The target was Alba, a DNA/RNA-binding protein. Its binding site was a largely helical surface, where a hydrophobic patch was bordered by polar and charged side chains, with a strand and loops along one edge.

Target sequence: MAEKINETGKKKDDNVIFVGKKGVMAYVLATVTQFNESDEVVIKARGRSINRAVDVAEIVRNRFVVGAVPSVEIGTEEIKGDDGTVNVSTIEITLTKI

Starting sequence of the 77-residue helical minibinder: SDFDINKTKRFFRRLAYSGPGGIERAKAFLRKHERFLERLKRDAERSGDETILRYAREFEEALQKIHRYVEELEREQ

A model of the two together, with the target as the first chain:
């Protein structure tokens, strides 16, 4: 129950940015804005959006929140496809302010 | 996407309604982003890099949506 709340009293998912098909800088804006409420922001993406998530993280840590430390976790998820389940690569990039 | 801009809008709304001076704090935060946009534009001009120019336009479009939203919040108060 309480395990979903970080040390600021906010739910864990409040600091997550899911990167999809929109322009990179919209996600950059959301990430930088979230850093005003969190010391840590998680950027998540799947499949074709993974390279965009890396772009977002790199722009944020090199140009906006300079010095933020990246931590990367890769994975695989099964999702429903037309012929049953398919495997999709995933990435989670955690940026942490020092 | 509308998903990510909505998260940003929620932040600005919380700030605007955070008590006396909330709107002014929201405007100050928005000016911080506008100053970054100006730096990005200068970088694009100096380098001639089309990727940086595209990022500047995307950022500007996102900020325009937030700017209009902050104006709406000000009118609510």
């Amino acid at each position: 129950m309480a395990e979903k709340i970080n040390e600021t009293g906010k739910k864990k998912d409040d600091n997550v940015i899911f990167v999809g098909k929109k322009g990179v800088m919209a996600y950059v804006l959301a990430t930088v804005t979230q850093f005003n409420e969190s010391d840590e922001v998680v950027i998540k993406a799947r499949g074709r959006s993974i390279n965009r998530a890396v772009d977002v993280a790199e722009i944020v840590r090199n140009r906006f929140v300079v010095g933020a430390v990246p931590s990367v976790e890769i994975g695989t998820e099964e999702i429903k496809g037309d012929d049953g389940t398919v495997n999709v690569s995933t990435i989670e990039i955690t940026l942490t302010k020092i | 996407s509308d998903f990510d801009i909505n998260k940003t809008k929620r932040f600005f709304r919380r700030l605007a309604y955070s008590g006396p001076g909330g709107i002014e704090r929201a405007k100050a935060f928005l000016r911080k982003h506008e100053r970054f946009l100006e730096r990005l534009k200068r970088d694009a001009e100096r380098s001639g890099d089309e990727t940086i120019l595209r990022y500047a336009r995307e950022f500007e479009e996102a900020l325009q949506k937030i700017h209009r939203y902050v104006e709406e919040l000000e009118r609510e108060q």

Structures and binding changes alike were predicted by computation, not measured in the laboratory. Each variant was made from, and compared with, the best design up to that point, termed the template. All substitutions were in the binder.

The first variant was p.Phe3Leu+p.Glu58Gln. Phe3, in helix 1, lay against target Phe18, while Glu58, in helix 3, touched target Gly23 and Met25 and hydrogen-bonded to the backbone of Val24 and Met25. The variant was predicted to be affinity-preserving. Leu3 found no lasting partner, but Gln58 kept the glutamate's interactions and binder Asp2 reached target Lys22. Position 58 apparently did not need a negative charge.

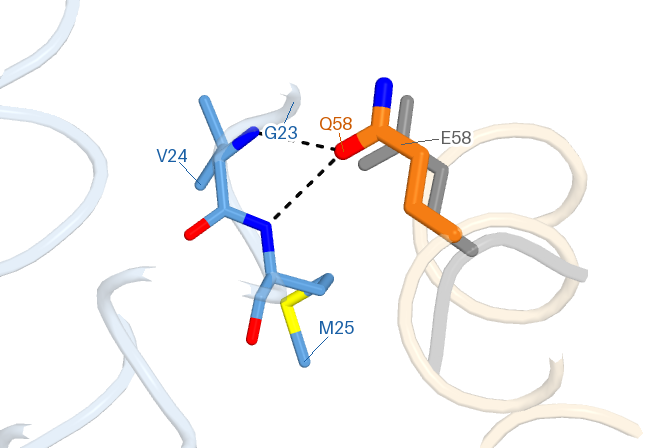
Substitution p.Glu58Gln beside target Gly23, Val24 and Met25, with the old side chain in gray, the new in orange and target residues in blue. Only one of the repeated predictions is pictured each time, with dashes for its possible hydrogen bonds; only those that persist from model to model count as bonds in the text.

In p.Ser1Asn+p.Phe36Val, the N-terminal serine had touched target Lys22, and the helix 2 phenylalanine had rested on target Arg63 and Phe64. Carrying both substitutions, the binder was expected to bind much like the template. Asn1 only grazed target Lys22 and Tyr27, and Val36 retained Phe64 alone. Binder His33 left target Leu29, while binder Phe29 and Leu40 met target Thr33 and Arg63, respectively, perhaps offsetting the losses.

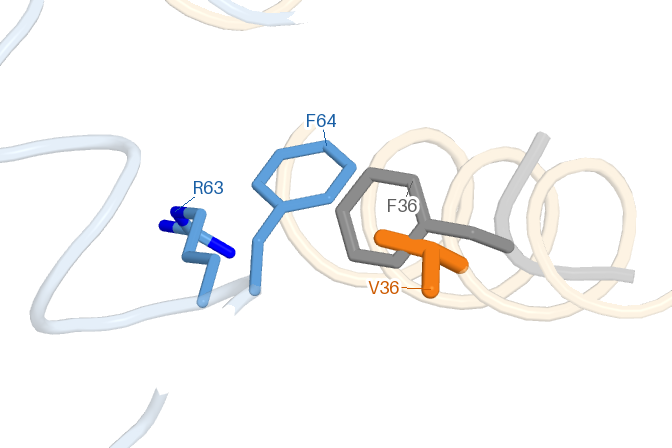
Substitution p.Phe36Val with target Arg63 and Phe64.

Next, p.Thr8Ile+p.Glu58Met was tried, replacing a helix 1 threonine that contacted target Leu29 and Thr33, together with the glutamate bonded to the target backbone. Predicted binding dropped sharply, and the binder could not be placed reliably. Methionine is a poor hydrogen-bond acceptor, which offered one explanation, but its effect could not be separated from that of the isoleucine.

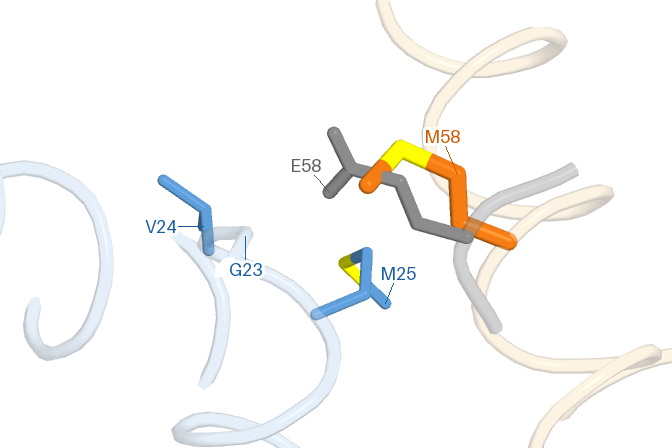
Substitution p.Glu58Met with target Gly23, Val24 and Met25.

The single substitution p.Phe59Val removed a helix 3 ring that sat among target Met25, Leu29 and Phe64. The prediction classed it as strongly affinity-lowering, and no dependable arrangement of the complex emerged. Valine is hydrophobic too, but it was probably too short to span these three side chains.

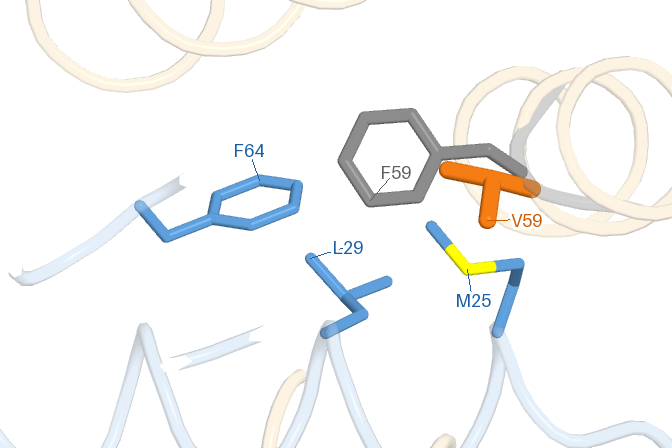
Substitution p.Phe59Val with target Met25, Leu29 and Phe64.

Variant p.Asp4Tyr+p.Glu58Gln altered the helix 1 aspartate lying against target Tyr27 and again exchanged the backbone-binding glutamate for its amide. With this pair, the binder bound about as well as the template in the computation. Tyr4 contacted target Ile17, Phe18, Tyr27 and Ala30 and hydrogen-bonded to the Phe18 backbone. Gln58 preserved the existing bonds, while binder Thr8 lost target Leu29. The wider footprint at position 4 thus brought no evident net gain.

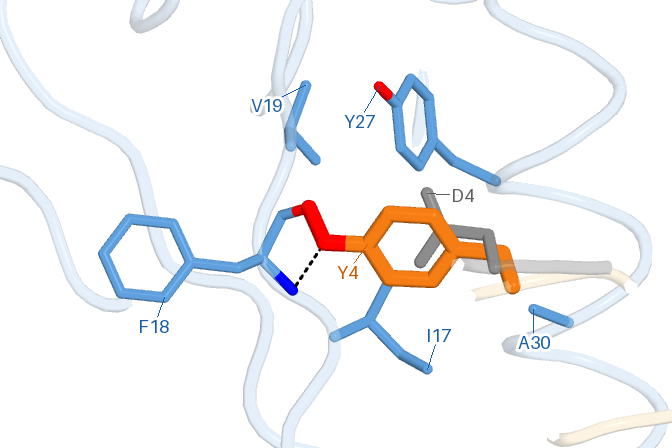
Substitution p.Asp4Tyr with target Ile17, Phe18, Tyr27 and Ala30.

The pair p.Phe59Arg+p.Ile66Trp was tried in helix 3, where Phe59 covered target Met25, Leu29 and Phe64 and Ile66 only brushed Leu29. Modelled binding fell steeply, leaving no trustworthy geometry to inspect. A charge in the hydrophobic patch was a plausible cause, although the bulky tryptophan may also have contributed.

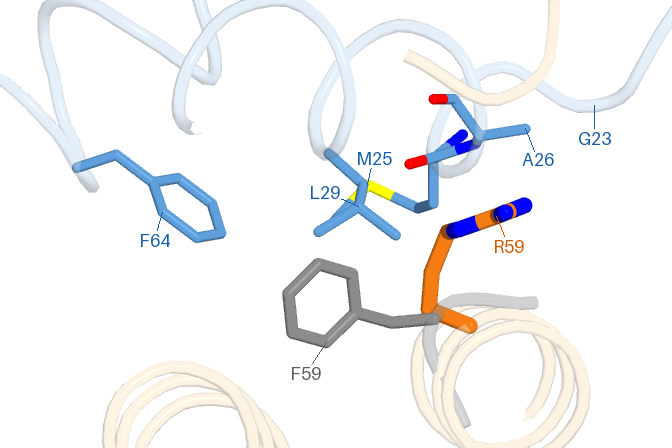
Substitution p.Phe59Arg with target Met25, Ala26, Leu29 and Phe64.

Substitution p.Glu58Lys reversed the charge of the side chain bonded to the backbone of target Val24 and Met25. It was computed to be affinity-lowering, and the binder's placement became uncertain. Those target residues begin a helix, where exposed backbone NH groups favor hydrogen-bond acceptors. Glutamate and glutamine can serve as acceptors and lysine's side chain cannot, which likely explained the difference.

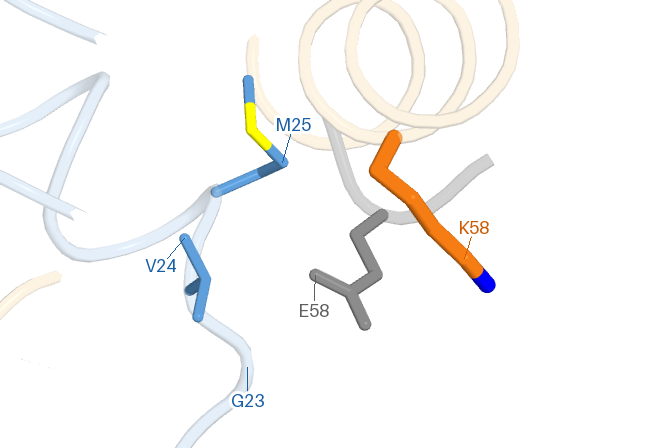
Substitution p.Glu58Lys with target Gly23, Val24 and Met25.

Variant p.Leu63Val+p.Tyr69Ala shortened two helix 3 residues, of which Leu63 touched target Leu29 and Tyr69 had no consistent partner on the target. Carrying them, the binder was predicted to bind like the template. Val63 scarcely reached target Leu29, Ala69 stayed out of contact, and binder His33 gained a hydrogen bond to target Thr33. Neither larger side chain appeared essential.

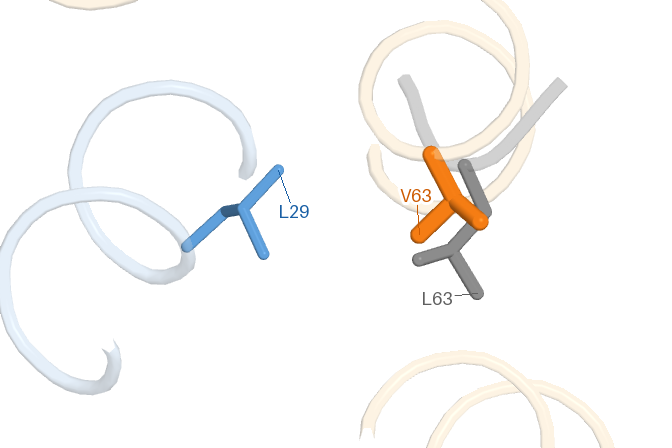
Substitution p.Leu63Val with target Leu29.

When p.Ser1Gln was tried at the terminal residue adjoining target Lys22, computed binding held steady. Gln1 made no persistent contact, and binder Asp2 took over the place against Lys22, suggesting an adaptable terminus that contributed little.

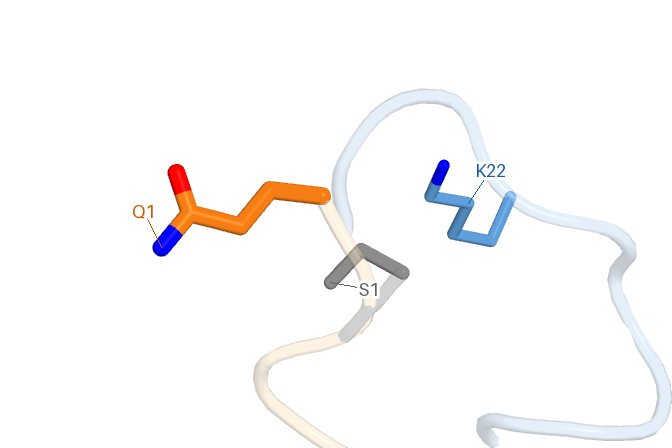
Substitution p.Ser1Gln with target Lys22.

In p.Thr8Asn+p.His33Phe, both original residues had touched target Leu29, His33 from helix 2, and Thr8 had also met target Thr33. The variant was classed as affinity-preserving in the prediction. Asn8 kept Leu29 and hydrogen-bonded to Thr33, while Phe33 spread over target Leu29, Val32, Thr33 and Phe64. Binder Glu58 lost its bond to the target Met25 backbone, so gains and losses may have cancelled.

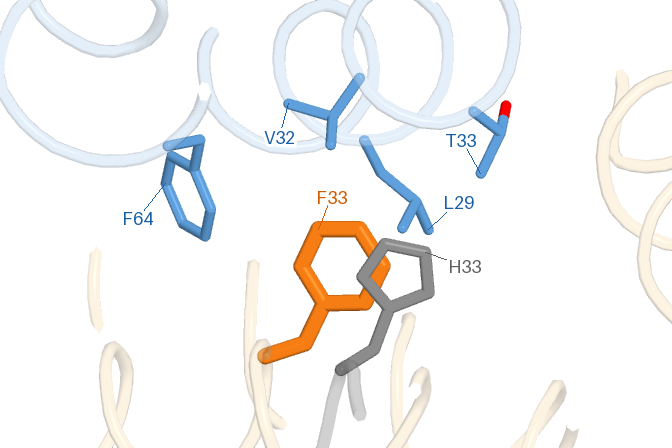
Substitution p.His33Phe with target Leu29, Val32, Thr33 and Phe64.

Variant p.His33Met+p.Phe59Tyr changed the histidine beside target Leu29 and added a hydroxyl to the ring facing target Met25, Leu29 and Phe64. So modified, the binder was expected to bind less well than the template. Its contacts could not be assigned with confidence. Burying a hydroxyl among nonpolar groups may have been costly, though this pair did not isolate the tyrosine.

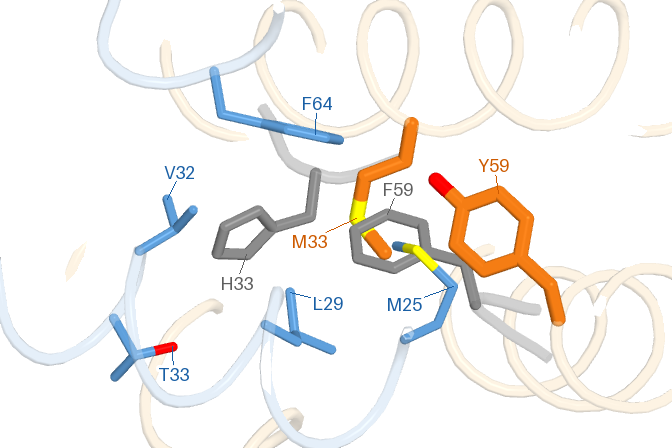
Substitutions p.His33Met+p.Phe59Tyr with target Met25, Leu29, Val32, Thr33 and Phe64.

Substitution p.Leu40Asp was tried at a helix 2 position in marginal contact with target Met25 and Arg63. Predicted binding stayed about level. Asp40 lay against target Gly23, but the binder sat differently on the target, so the result did not show that the original arrangement tolerated a charge there. The starting design remained the template.

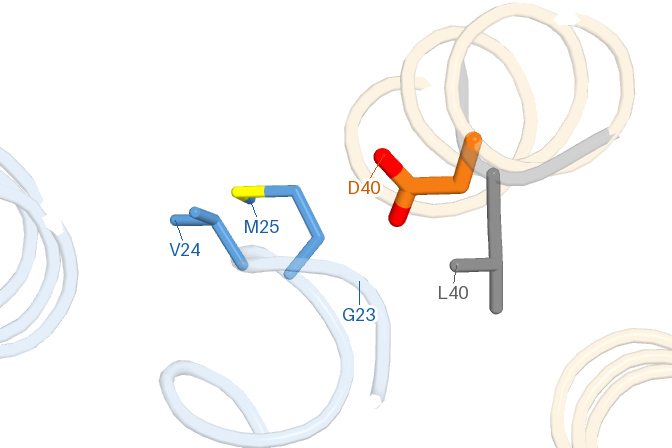
Substitution p.Leu40Asp with target Gly23, Val24 and Met25.

Substitution p.Phe36His placed a smaller, more polar ring where phenylalanine had contacted target Arg63 and Phe64. It was predicted to be strongly affinity-enhancing, and the variant became the template. His36 kept Phe64, binder His33 hydrogen-bonded to target Thr33, and binder Ile52 met target Arg63. Meanwhile, binder Glu58 lost target Gly23 and its bond to Val24, and binder Leu63 lost target Leu29. Since valine had brought no gain, smaller size alone seemed insufficient, and a polar ring may have suited this border between charged and nonpolar surface. The contacts did not explain the size of the effect.

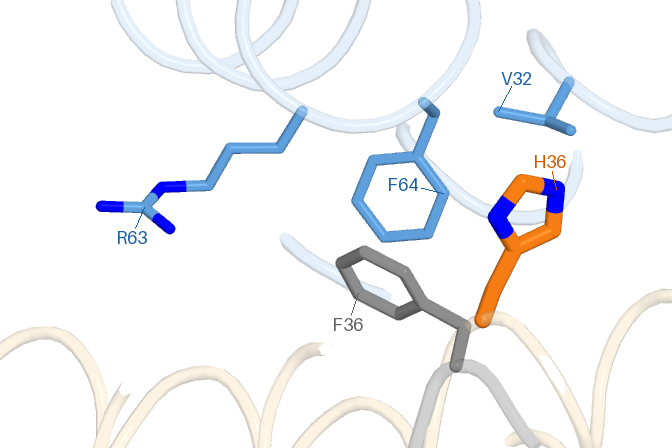
Substitution p.Phe36His with target Val32, Arg63 and Phe64.

On this template came p.Lys7Ser+p.Ile52Leu. Lys7, in helix 1, had touched target Ile17 and hydrogen-bonded to the backbone of target Asp14, while Ile52, in helix 3, leaned on target Arg63. Carrying the pair, the binder was modelled as binding better, and both substitutions were kept. Ser7 contacted Asp14 and made a backbone hydrogen bond to target Gln34, and Leu52 stayed on Arg63. Binder Asp4 reached target Ile17, and binder Arg10 gained a contact with target Lys11 and a salt bridge with Asp14. Removing the lysine may have made room for that arginine, but neither substitution could be credited alone.

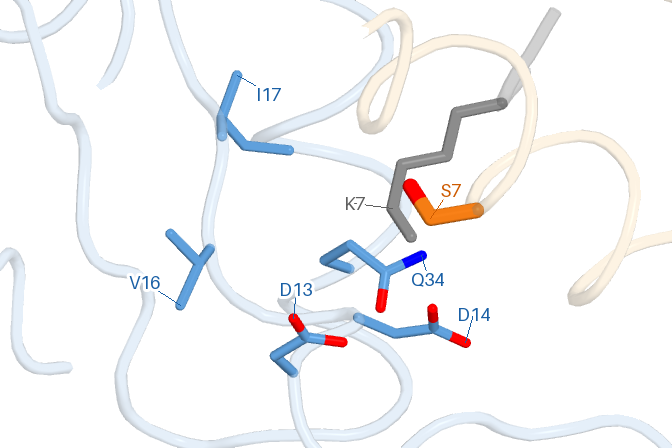
Substitution p.Lys7Ser with target Asp14, Ile17 and Gln34.

The pair p.His33Met+p.Ala62Asp was then tried. His33 had touched target Val32 and bonded to Thr33, and Ala62, in helix 3, had faced target Ala26. Modelled binding was essentially unchanged, and the template was retained. Met33 lay on target Leu29 and Val32, whereas Asp62 only skimmed the surface. Binder His36 and Leu40 gained interactions with target Arg63, and binder Thr8 with target Leu29, possibly balancing contacts lost by binder Asp4, Ser7 and Arg10. The tolerance of methionine here pointed toward Tyr59 as the earlier liability, although the templates differed.

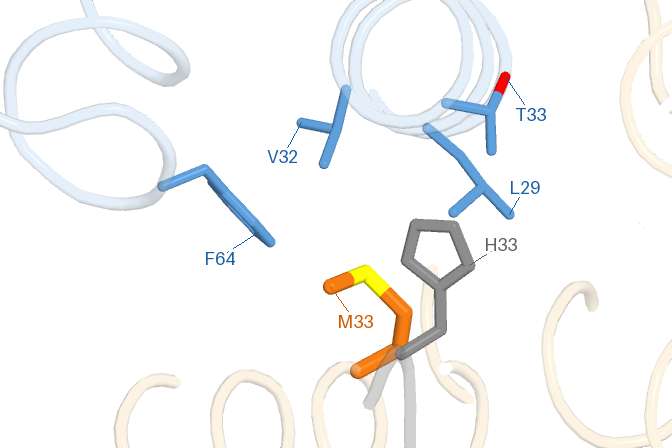
Substitution p.His33Met with target Leu29, Val32, Thr33 and Phe64.

In p.Asp4Pro+p.Phe29Leu, the aspartate had contacted target Ile17 and Tyr27, and the helix 2 phenylalanine had contacted target Thr33 and Asn36. The variant was computed to be affinity-enhancing and became the template. Pro4 nestled against target Lys22, Ala26 and Tyr27, and the new leucine retained Asn36. Binder Thr8 regained target Leu29 and Thr33 and binder Phe11 reached target Gln34, while binder Ser7 and Glu58 lost contact with target Asp14 and Gly23, respectively. Proline is often accommodated in a helix's first turn and may have helped seat helix 1, although its share could not be separated from the leucine's.

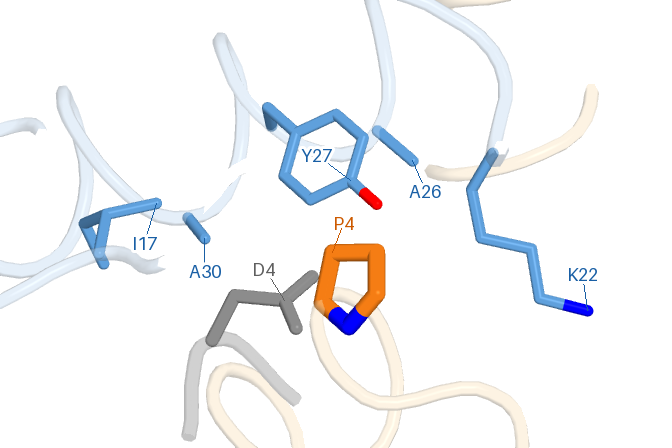
Substitution p.Asp4Pro with target Ile17, Lys22, Ala26 and Tyr27.

The best design overall therefore carried p.Asp4Pro+p.Lys7Ser+p.Phe29Leu+p.Phe36His+p.Ile52Leu. It was predicted to bind far better than the starting design, with a confidently modelled interface.

Final sequence: SDFPINSTKRFFRRLAYSGPGGIERAKALLRKHERHLERLKRDAERSGDETLLRYAREFEEALQKIHRYVEELEREQ

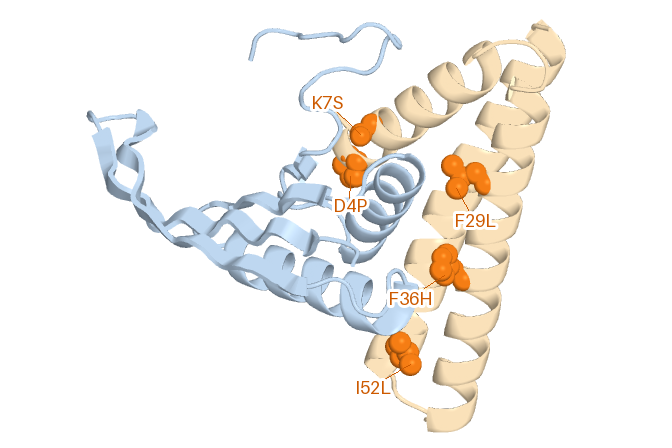
The whole final complex, with the target in pale blue, the binder in pale orange and side chains differing from the start as orange spheres.

Taken together, the predictions favored phenylalanine at binder position 59, against target Met25, Leu29 and Phe64, and a hydrogen-bond acceptor, glutamate or glutamine, at position 58, facing the backbone of target Val24 and Met25. Histidine at position 36, beside target Phe64, gave the only gain traceable to one substitution, while serine 7 with leucine 52, and proline 4 with leucine 29, were favored as pairs. The final interface also included binder Tyr55 on target Val24, Met25 and Ile59, binder Phe11 near target Thr33, and salt bridges from binder Arg10, Arg14 and Asp43 to target Asp14, Glu37 and Arg63, respectively, though none of these was varied. Binder positions 1, 3, 63 and 69 tolerated the changes made, and added aromatic contact at 4 or 33 brought no evident benefit. The predictions argued against a small side chain at 59 or a positive charge at 58 and, less certainly because other substitutions accompanied them, against arginine or tyrosine at 59 and methionine at 58.